A helical tyrosine, the lone aromatic in a patch of aliphatic and polar side chains, was the most distinctive residue of this site on Tai4, a type VI secretion system amidase immunity protein from Burkholderiales. The binder was a 124-residue nanobody.

Target: MTPNLSTPRGPRTCPAWAARLLLPLAGLAGVPAQANDFPTLERVLYVQECMREHPGSNFEMVSKCACAQEAIASEMRFEDYSAIHALFNANTIGGERGAYIRDNESLQVQIRRYREVQTRAKRACFVIR

Starting nanobody: QVQLVESGGGLVQAGGSLKVSCAASGRTSRILITAWFRQAPGKEREFVSGIVVFDILHYADSVKGRFTISRDNTKNTVSLQMDSLKPEDTAVYYCAATLKVPEYVSRPEDYAYWGQGTQVTVSS

Predicted complex (target, then binder):
């Protein structure tokens, strides 16, 4: 009689209830780090801009800036990124020009959010310290 | 480089409705503001409506409450729904876009890209 040989094999079988529990958990695991919906061209343009802003060795900075692009895409849909990026590119005008943007509280909230997301992504990816 | 193409103009009776659309192509991800201007015969081009990123909407007083601007980013299209049309609304309607912050939304000189225009005629 060898009762010890059968005990380790019991935990290997998955009962039907485990399959049901795994399905809900698999559905929940499909949440949040939103799939990167950036078009390929826009991913490349992000990395080029990031490398221009943060000079370093080519291989090092391509890798770090690609990491940052993925991190941003996990927090923002491309549609939202595109809108705020257009606003940032336009926000270089001083003086009286652009007062209706500078004075718009809702736009300034979006500008602050974008800056926070960028800084967090770049720190996480070692683009900045 | 952005190209703009208007469509949807035509003839309509006073009190009727019409929708004009502006399709953008080229490097459209950098567009800050898309706006509608109109020009009636013998008059200067005037601002009608504009849409800023994050759907911040602007309307001329003469169209407020009657016209609705909207954007479909999946089609790169900005539309102007025109309701309760009056003969005074008869004009060529132009779509315009800018990548830079204009001094004010209604300033046509600050818009770098323009469509060819679409005629809207409102009969009495």
């Amino acid at each position: 009689m060898t009762p010890n040989l059968s005990t380790p094999r019991g935990p290997r079988t998955c009962p039907a209830w485990a399959a049901r529990l795994l399905l809900p958990l698999a559905g929940l695991a499909g949440v949040p780090a939103q799939a990167n919906d950036f078009p390929t061209l826009e991913r490349v343009l992000y990395v080029q801009e990031c490398m221009r802003e943060h000079p370093g060795s080519n291989f090092e900075m391509v890798s770090k800036c690609a990491c940052a692009q993925e991190a941003i895409a996990s927090e923002m849909r491309f549609e939202d990124y595109s809108a705020i990026h257009a606003l940032f590119n336009a926000n270089t005008i001083g003086g009286e020009r652009g007062a209706y943007i500078r004075d718009n509280e809702s736009l300034q909230v979006q500008i602050r959010r974008y800056r926070e997301v960028q800084t967090r992504a770049k720190r996480a990816c070692f683009v900045i310290r | 480089q952005v190209q703009l193409v208007e469509s949807g103009g035509g003839l309509v009776q006073a009190g009727g409705s019409l929708k004009v659309s502006c399709a953008a192509s080229g490097r459209t991800s950098r567009i800050l503001i898309t706006a509608w201007f109109r020009q009636a015969p013998g008059k200067e081009r005037e601002f009608v409506s504009g849409i800023v990123v994050f759907d911040i909407l602007h309307y001329a007083d003469s169209v407020k409450g009657r016209f609705t601007i909207s954007r479909d980013n999946t089609k790169n299209t900005v539309s102007l729904q025109m309701d309760s049309l009056k003969p005074e609304d008869t004009a060529v309607y132009y779509c315009a876009a800018t990548l830079k912050v204009p001094e004010y939304v209604s300033r046509p000189e600050d818009y770098a890209y323009w469509g060819q225009g679409t005629q809207v005629t409102v009969s009495s």

All structures and outcomes here were computed, with no assay behind them. Numbering runs sequentially along each chain, not by an antibody scheme. Mutations are always in the binder, and target residues are labelled as such.

## Mutant 1: V53L+D110Y

V53 sat in CDR2 and D110 in CDR3, with no contacts to assign because the starting nanobody could not be placed reliably. Given V53L+D110Y, it was predicted to bind worse, so the start remained the running best. The mutant had no reliable placement either, leaving the drop unexplained.

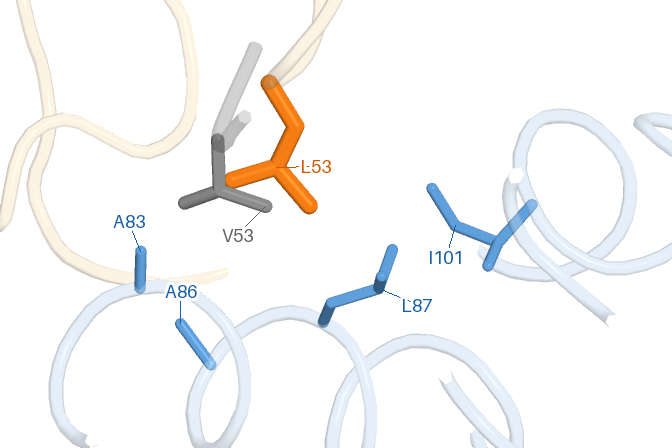
V53L near target A83, A86, L87 and I101, with the old side chain gray, the new one orange and target residues blue. Here and below, any dashes link polar atoms that lie close in one sampled model; the description keeps to bonds found in a majority of the models.

## Mutant 2: H58Y+E103D

H58 in CDR2 and E103 in CDR3 likewise had no known partners. This variant was modelled as a far better binder and became the running best.

In the pose that emerged, Y58 lay against target Y100 and N104 and hydrogen-bonded to the target Y100 backbone. D103 formed a salt bridge with target R97 and a main-chain hydrogen bond with target G98. The longer aromatic and shorter acid plausibly reached their partners at better distances, though this mutant could not divide the credit.

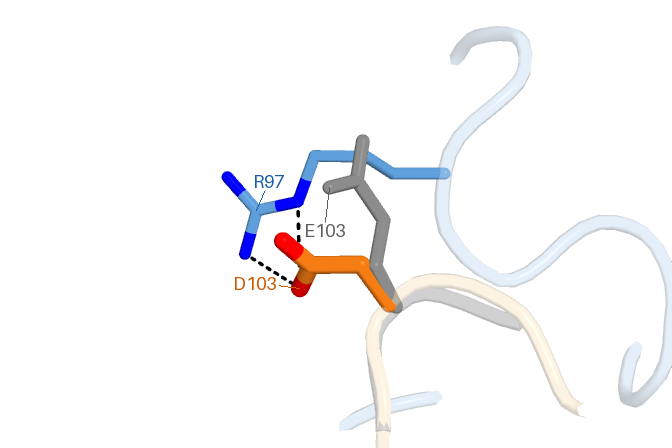
E103D beside target R97, with the old binder laid onto the new pose.

## Mutant 3: Y58F+V105D

Y58 had hydrogen-bonded to the backbone of target Y100, which V105 in CDR3 also touched. The prediction for Y58F+V105D was strongly unfavorable, and no dependable pose remained. Phenylalanine lacks the bonding hydroxyl, while aspartate puts charge into a nonpolar contact, so either could have been responsible.

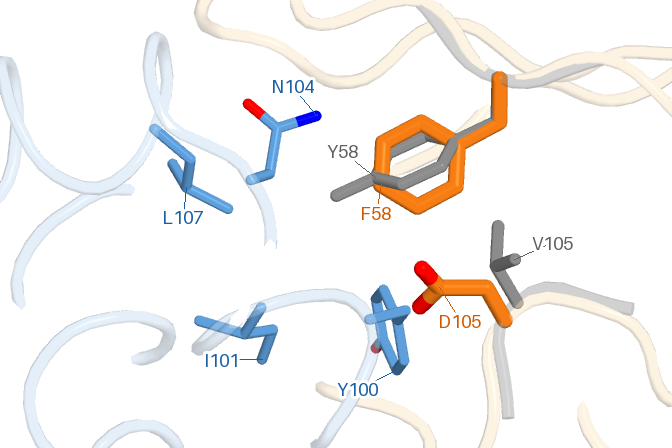
Y58F+V105D laid onto the earlier pose, near target Y100, I101, N104 and L107.

## Mutant 4: F54Y

F54 in CDR2 had nestled against target D80, I84 and Q110. With F54Y, the nanobody was expected to bind far worse, and its placement became uncertain. Only a hydroxyl had been added, suggesting that the ring tip had no room or no partner for one.

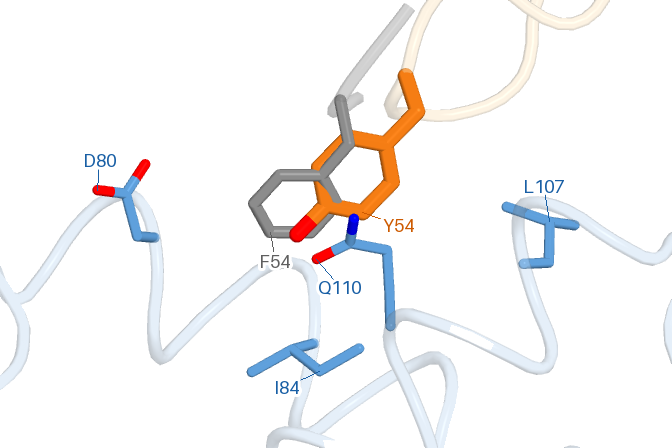
F54Y among target D80, I84, L107 and Q110.

## Mutant 5: F54A+Y58H+P102L

F54 had touched target D80, I84 and Q110, while Y58 and the CDR3 residue P102 each met target Y100 through packing and hydrogen bonding. The variant was a far worse predicted binder than the running best, with no credible pose. Losing the phenyl ring, the tyrosine hydroxyl or proline's restraint on the loop could each have contributed.

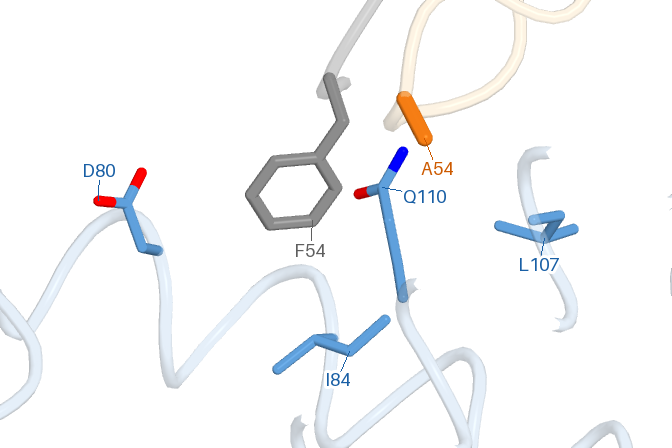
F54A among target D80, I84, L107 and Q110.

## Mutant 6: L32F+I56S+P108E

L32 in CDR1 had touched target A83, and I56 in CDR2 had covered target S106 and L107. P108 in CDR3 had no consistent contact. The combination was computed to be unfavorable.

F32 reached target A86 and L87 instead, S56 kept only target L107, and E108 found no steady partner. Binder R30 gained a salt bridge to target E42, but packing on target D80, L87 and N104 by F54, V101 and Y58, respectively, was lost. The larger ring may have displaced its neighbors, and serine offered less nonpolar surface.

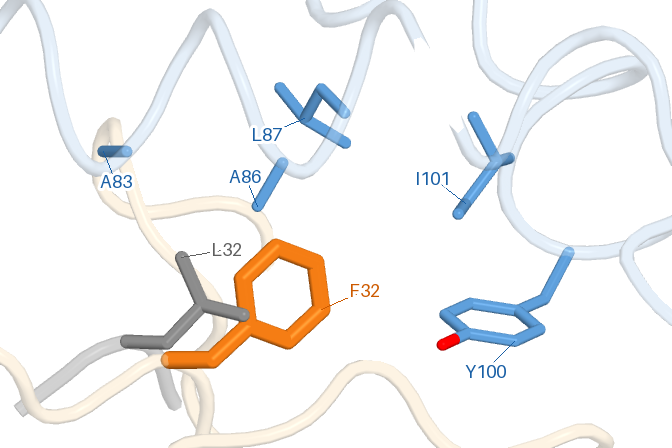
L32F near target A83, A86 and L87.

## Mutant 7: V105I

V105 had rested on target Y100. Given V105I, the nanobody was predicted to bind better, and the mutation was carried forward. I105 touched the same tyrosine, so its extra carbon probably made an existing contact snugger.

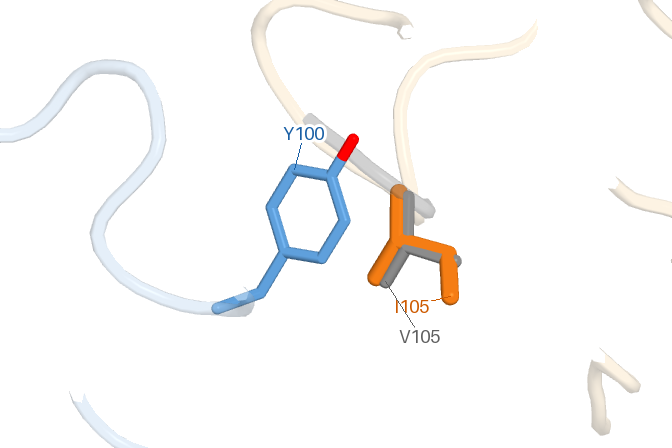
V105I beside target Y100.

## Mutant 8: Y104V

Y104 in CDR3 had lain along target loop residues E96 and R97. The valine variant was modelled as a far worse binder than the running best.

V104 only grazed target Y100, and the pose shifted. Binder R30 again reached target E42, but Y58 lost a hydrogen bond to target N104, and L32 and I56 lost packing. A short, branched side chain apparently could not replace a broad ring against that loop.

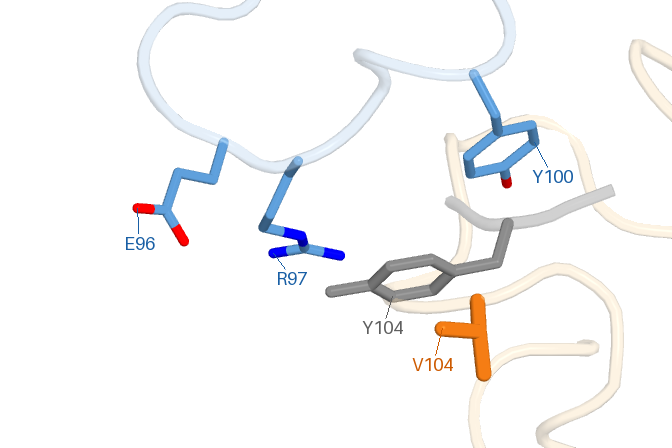
Y104V near target E96, R97 and Y100.

## Mutant 9: L32I+V53Y+T98V

L32 and V53 had both touched target A83, while T98 in CDR3 had no regular partner. The predicted effect was favorable, and all three mutations joined the running best.

I32 and Y53 stayed on target A83, with Y53 also packing against and hydrogen-bonding to target D80. V98 remained without steady contact, and binder I33 gained one with target Y100. The new hydrogen bond is an attractive explanation, but no mutant isolated it.

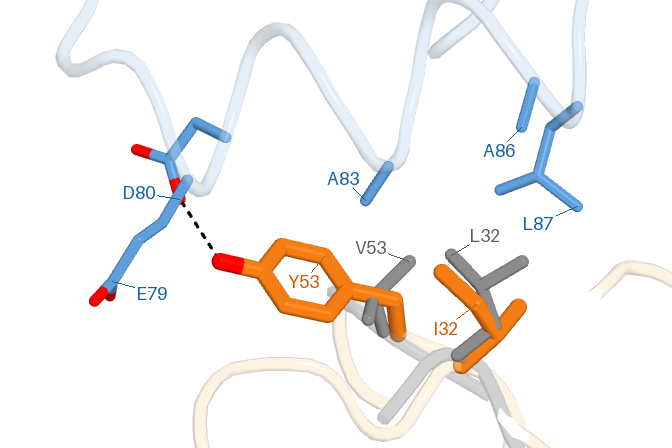
V53Y and L32I near target E79, D80, A83, A86 and L87.

## Mutant 10: Y53K+P102A+D103F

Y53 had bonded to target D80, P102 to target Y100, and D103 to target R97 and G98. With these replacements, binding was expected to be far worse, and the complex lost its defined arrangement. Phenylalanine cannot form the salt bridge, although a looser CDR3 or the missing tyrosine may also have mattered.

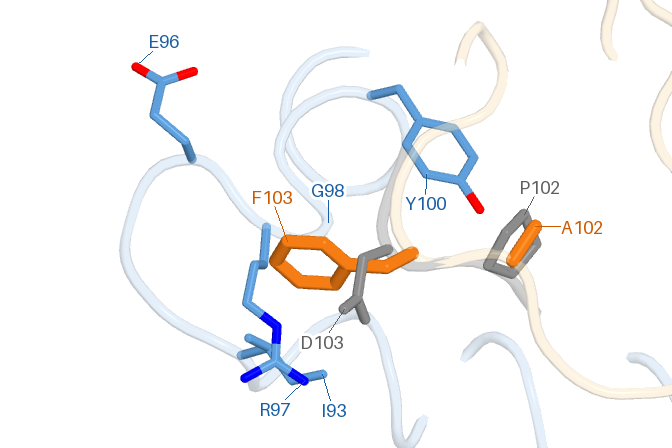
D103F and P102A laid onto the earlier pose, near target E96, R97, G98 and Y100.

## Mutant 11: I56V

I56 had contacted target S106 and L107. The variant was predicted to be about as good a binder as the running best, which kept I56. Valine preserved those contacts, suggesting that the extra carbon was dispensable.

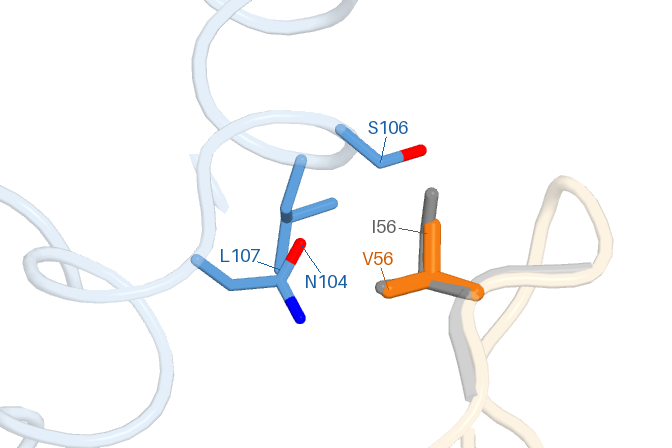
I56V beside target N104, S106 and L107.

## Mutant 12: I56V+Y104F

I56 had touched target S106 and L107, and Y104 target E96 and R97. The pair had essentially no computed effect and was not kept. Both new residues retained those partners. Taken with Y104V, this suggested that the ring mattered more than its hydroxyl.

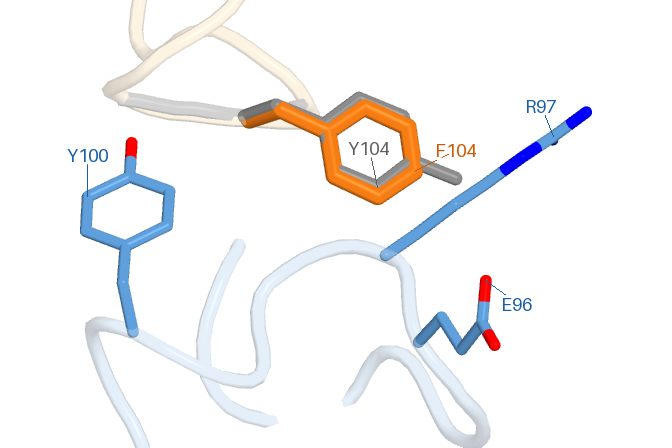
Y104F near target E96, R97 and Y100.

## Mutant 13: S29H+F54N+V101W

S29 in CDR1 had hydrogen-bonded to target E79, F54 had touched target I84 and Q110, and V101 in CDR3 had sat against target A86, L87 and A90. Given these mutations, the nanobody was predicted to bind far worse, with no trustworthy pose. Tryptophan may have crowded the helix, but losing serine's bond or the phenyl ring could also explain it.

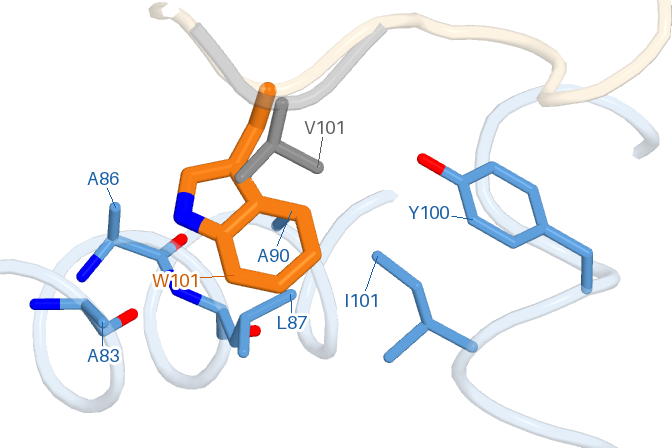
V101W laid onto the earlier pose, near target A86, L87 and A90.

## Mutant 14: I56K

I56 had leaned on target S106 and L107. The lysine variant was a far worse binder in the modelling and could not be positioned reliably. Since valine had been tolerated, a long, charged chain probably suited this spot beside a leucine poorly.

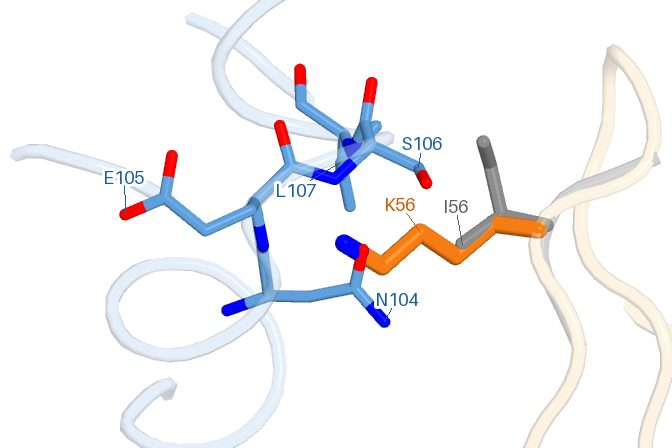
I56K laid onto the earlier pose, near target N104, E105, S106 and L107.

## Mutant 15: I105F

I105 had packed against target Y100. The computed effect of I105F was strongly unfavorable. The nanobody adopted a different pose, with F105 on target A83, I84 and L87 and its backbone hydrogen-bonded to target D80. The original space apparently accommodated valine or isoleucine but not a phenyl ring.

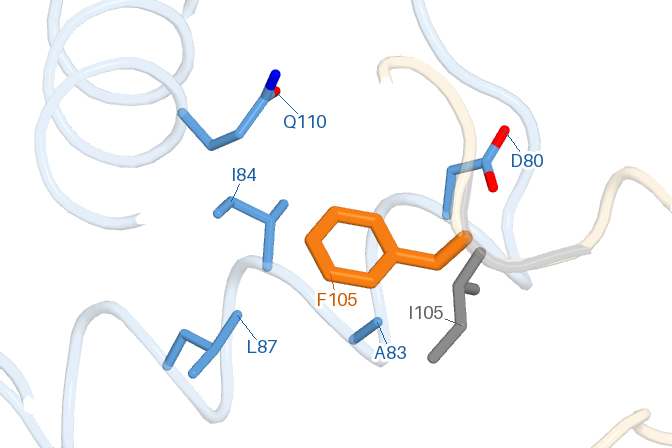
I105F near target D80, A83, I84 and L87, with the old binder laid onto the new pose.

## Mutant 16: A112D

A112 in CDR3 had made no lasting contact with the target. With A112D, binding was expected to stay about the same, and the running best was unchanged. D112 also lacked a partner, so its charge presumably stayed in solvent.

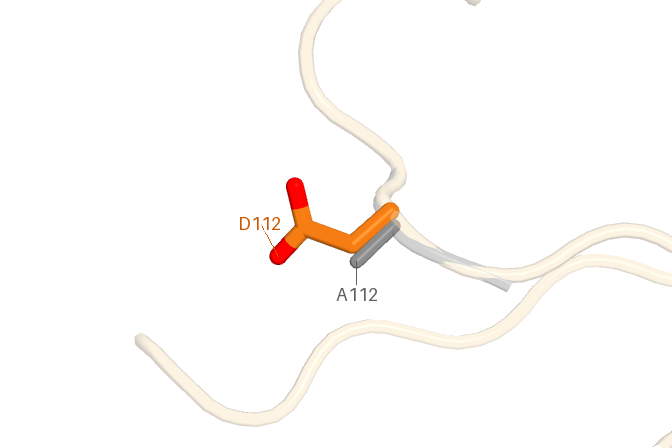
A112D, with no target residue close enough to draw.

## Mutant 17: D103N

D103 had paired with target R97 and bonded through its backbone to target G98. The variant was predicted to be a far worse binder than the running best, and no convincing pose survived. Asparagine is similar in size but neutral, which pointed to the charge as important.

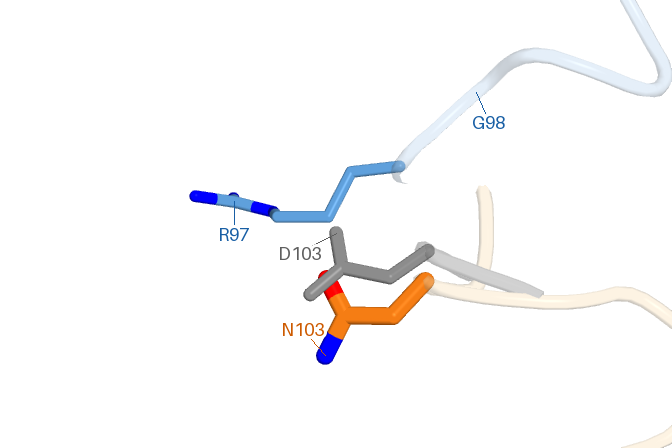
D103N laid onto the earlier pose, beside target R97 and G98.

## Mutant 18: V101I+D103E

V101 had fitted against target A86, L87 and A90, and D103 had engaged target R97 and G98. The prediction was strongly unfavorable, with no settled placement. Each mutation added just one carbon and preserved the chemistry, suggesting a tight size limit at one or both positions.

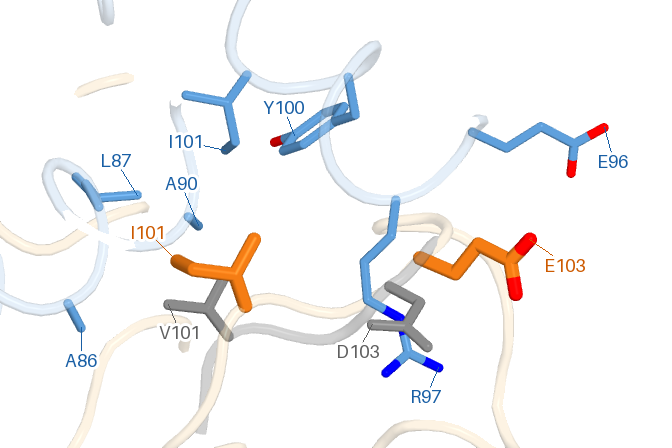
V101I+D103E near target A86, L87, A90 and R97.

## The best design and what the predictions favor

The overall best carried L32I+V53Y+H58Y+T98V+E103D+V105I. It had a confidently modelled interface and was predicted to bind far better than the start.

Final nanobody: QVQLVESGGGLVQAGGSLKVSCAASGRTSRIIITAWFRQAPGKEREFVSGIVYFDILYYADSVKGRFTISRDNTKNTVSLQMDSLKPEDTAVYYCAAVLKVPDYISRPEDYAYWGQGTQVTVSS

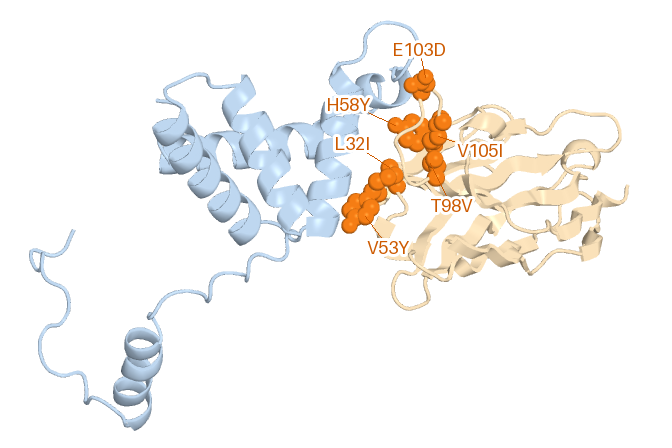
The final complex, with the target pale blue, the binder pale orange and side chains that differ from the start as orange spheres.

In CDR3, the predictions favor aspartate at 103 for target R97 and an aromatic ring at 104 along target E96 and R97. Around target Y100, they favor isoleucine at 105, together with Y58 and P102, although those two were changed only alongside other residues.

Across the target's helices, they favor phenylalanine at 54 against target I84 and Q110, and isoleucine or valine at 56 against target S106 and L107. A compact V101 by target L87, Y53 bonding to target D80 and S29 bonding to target E79 completed the main contacts, with less certain individual contributions.

They argue against neutralizing 103, shrinking 104 to valine, adding a hydroxyl at 54, and putting lysine at 56 or phenylalanine at 105. Even conservative swaps deserve caution, since this site appeared to want a close fit in size as well as chemistry.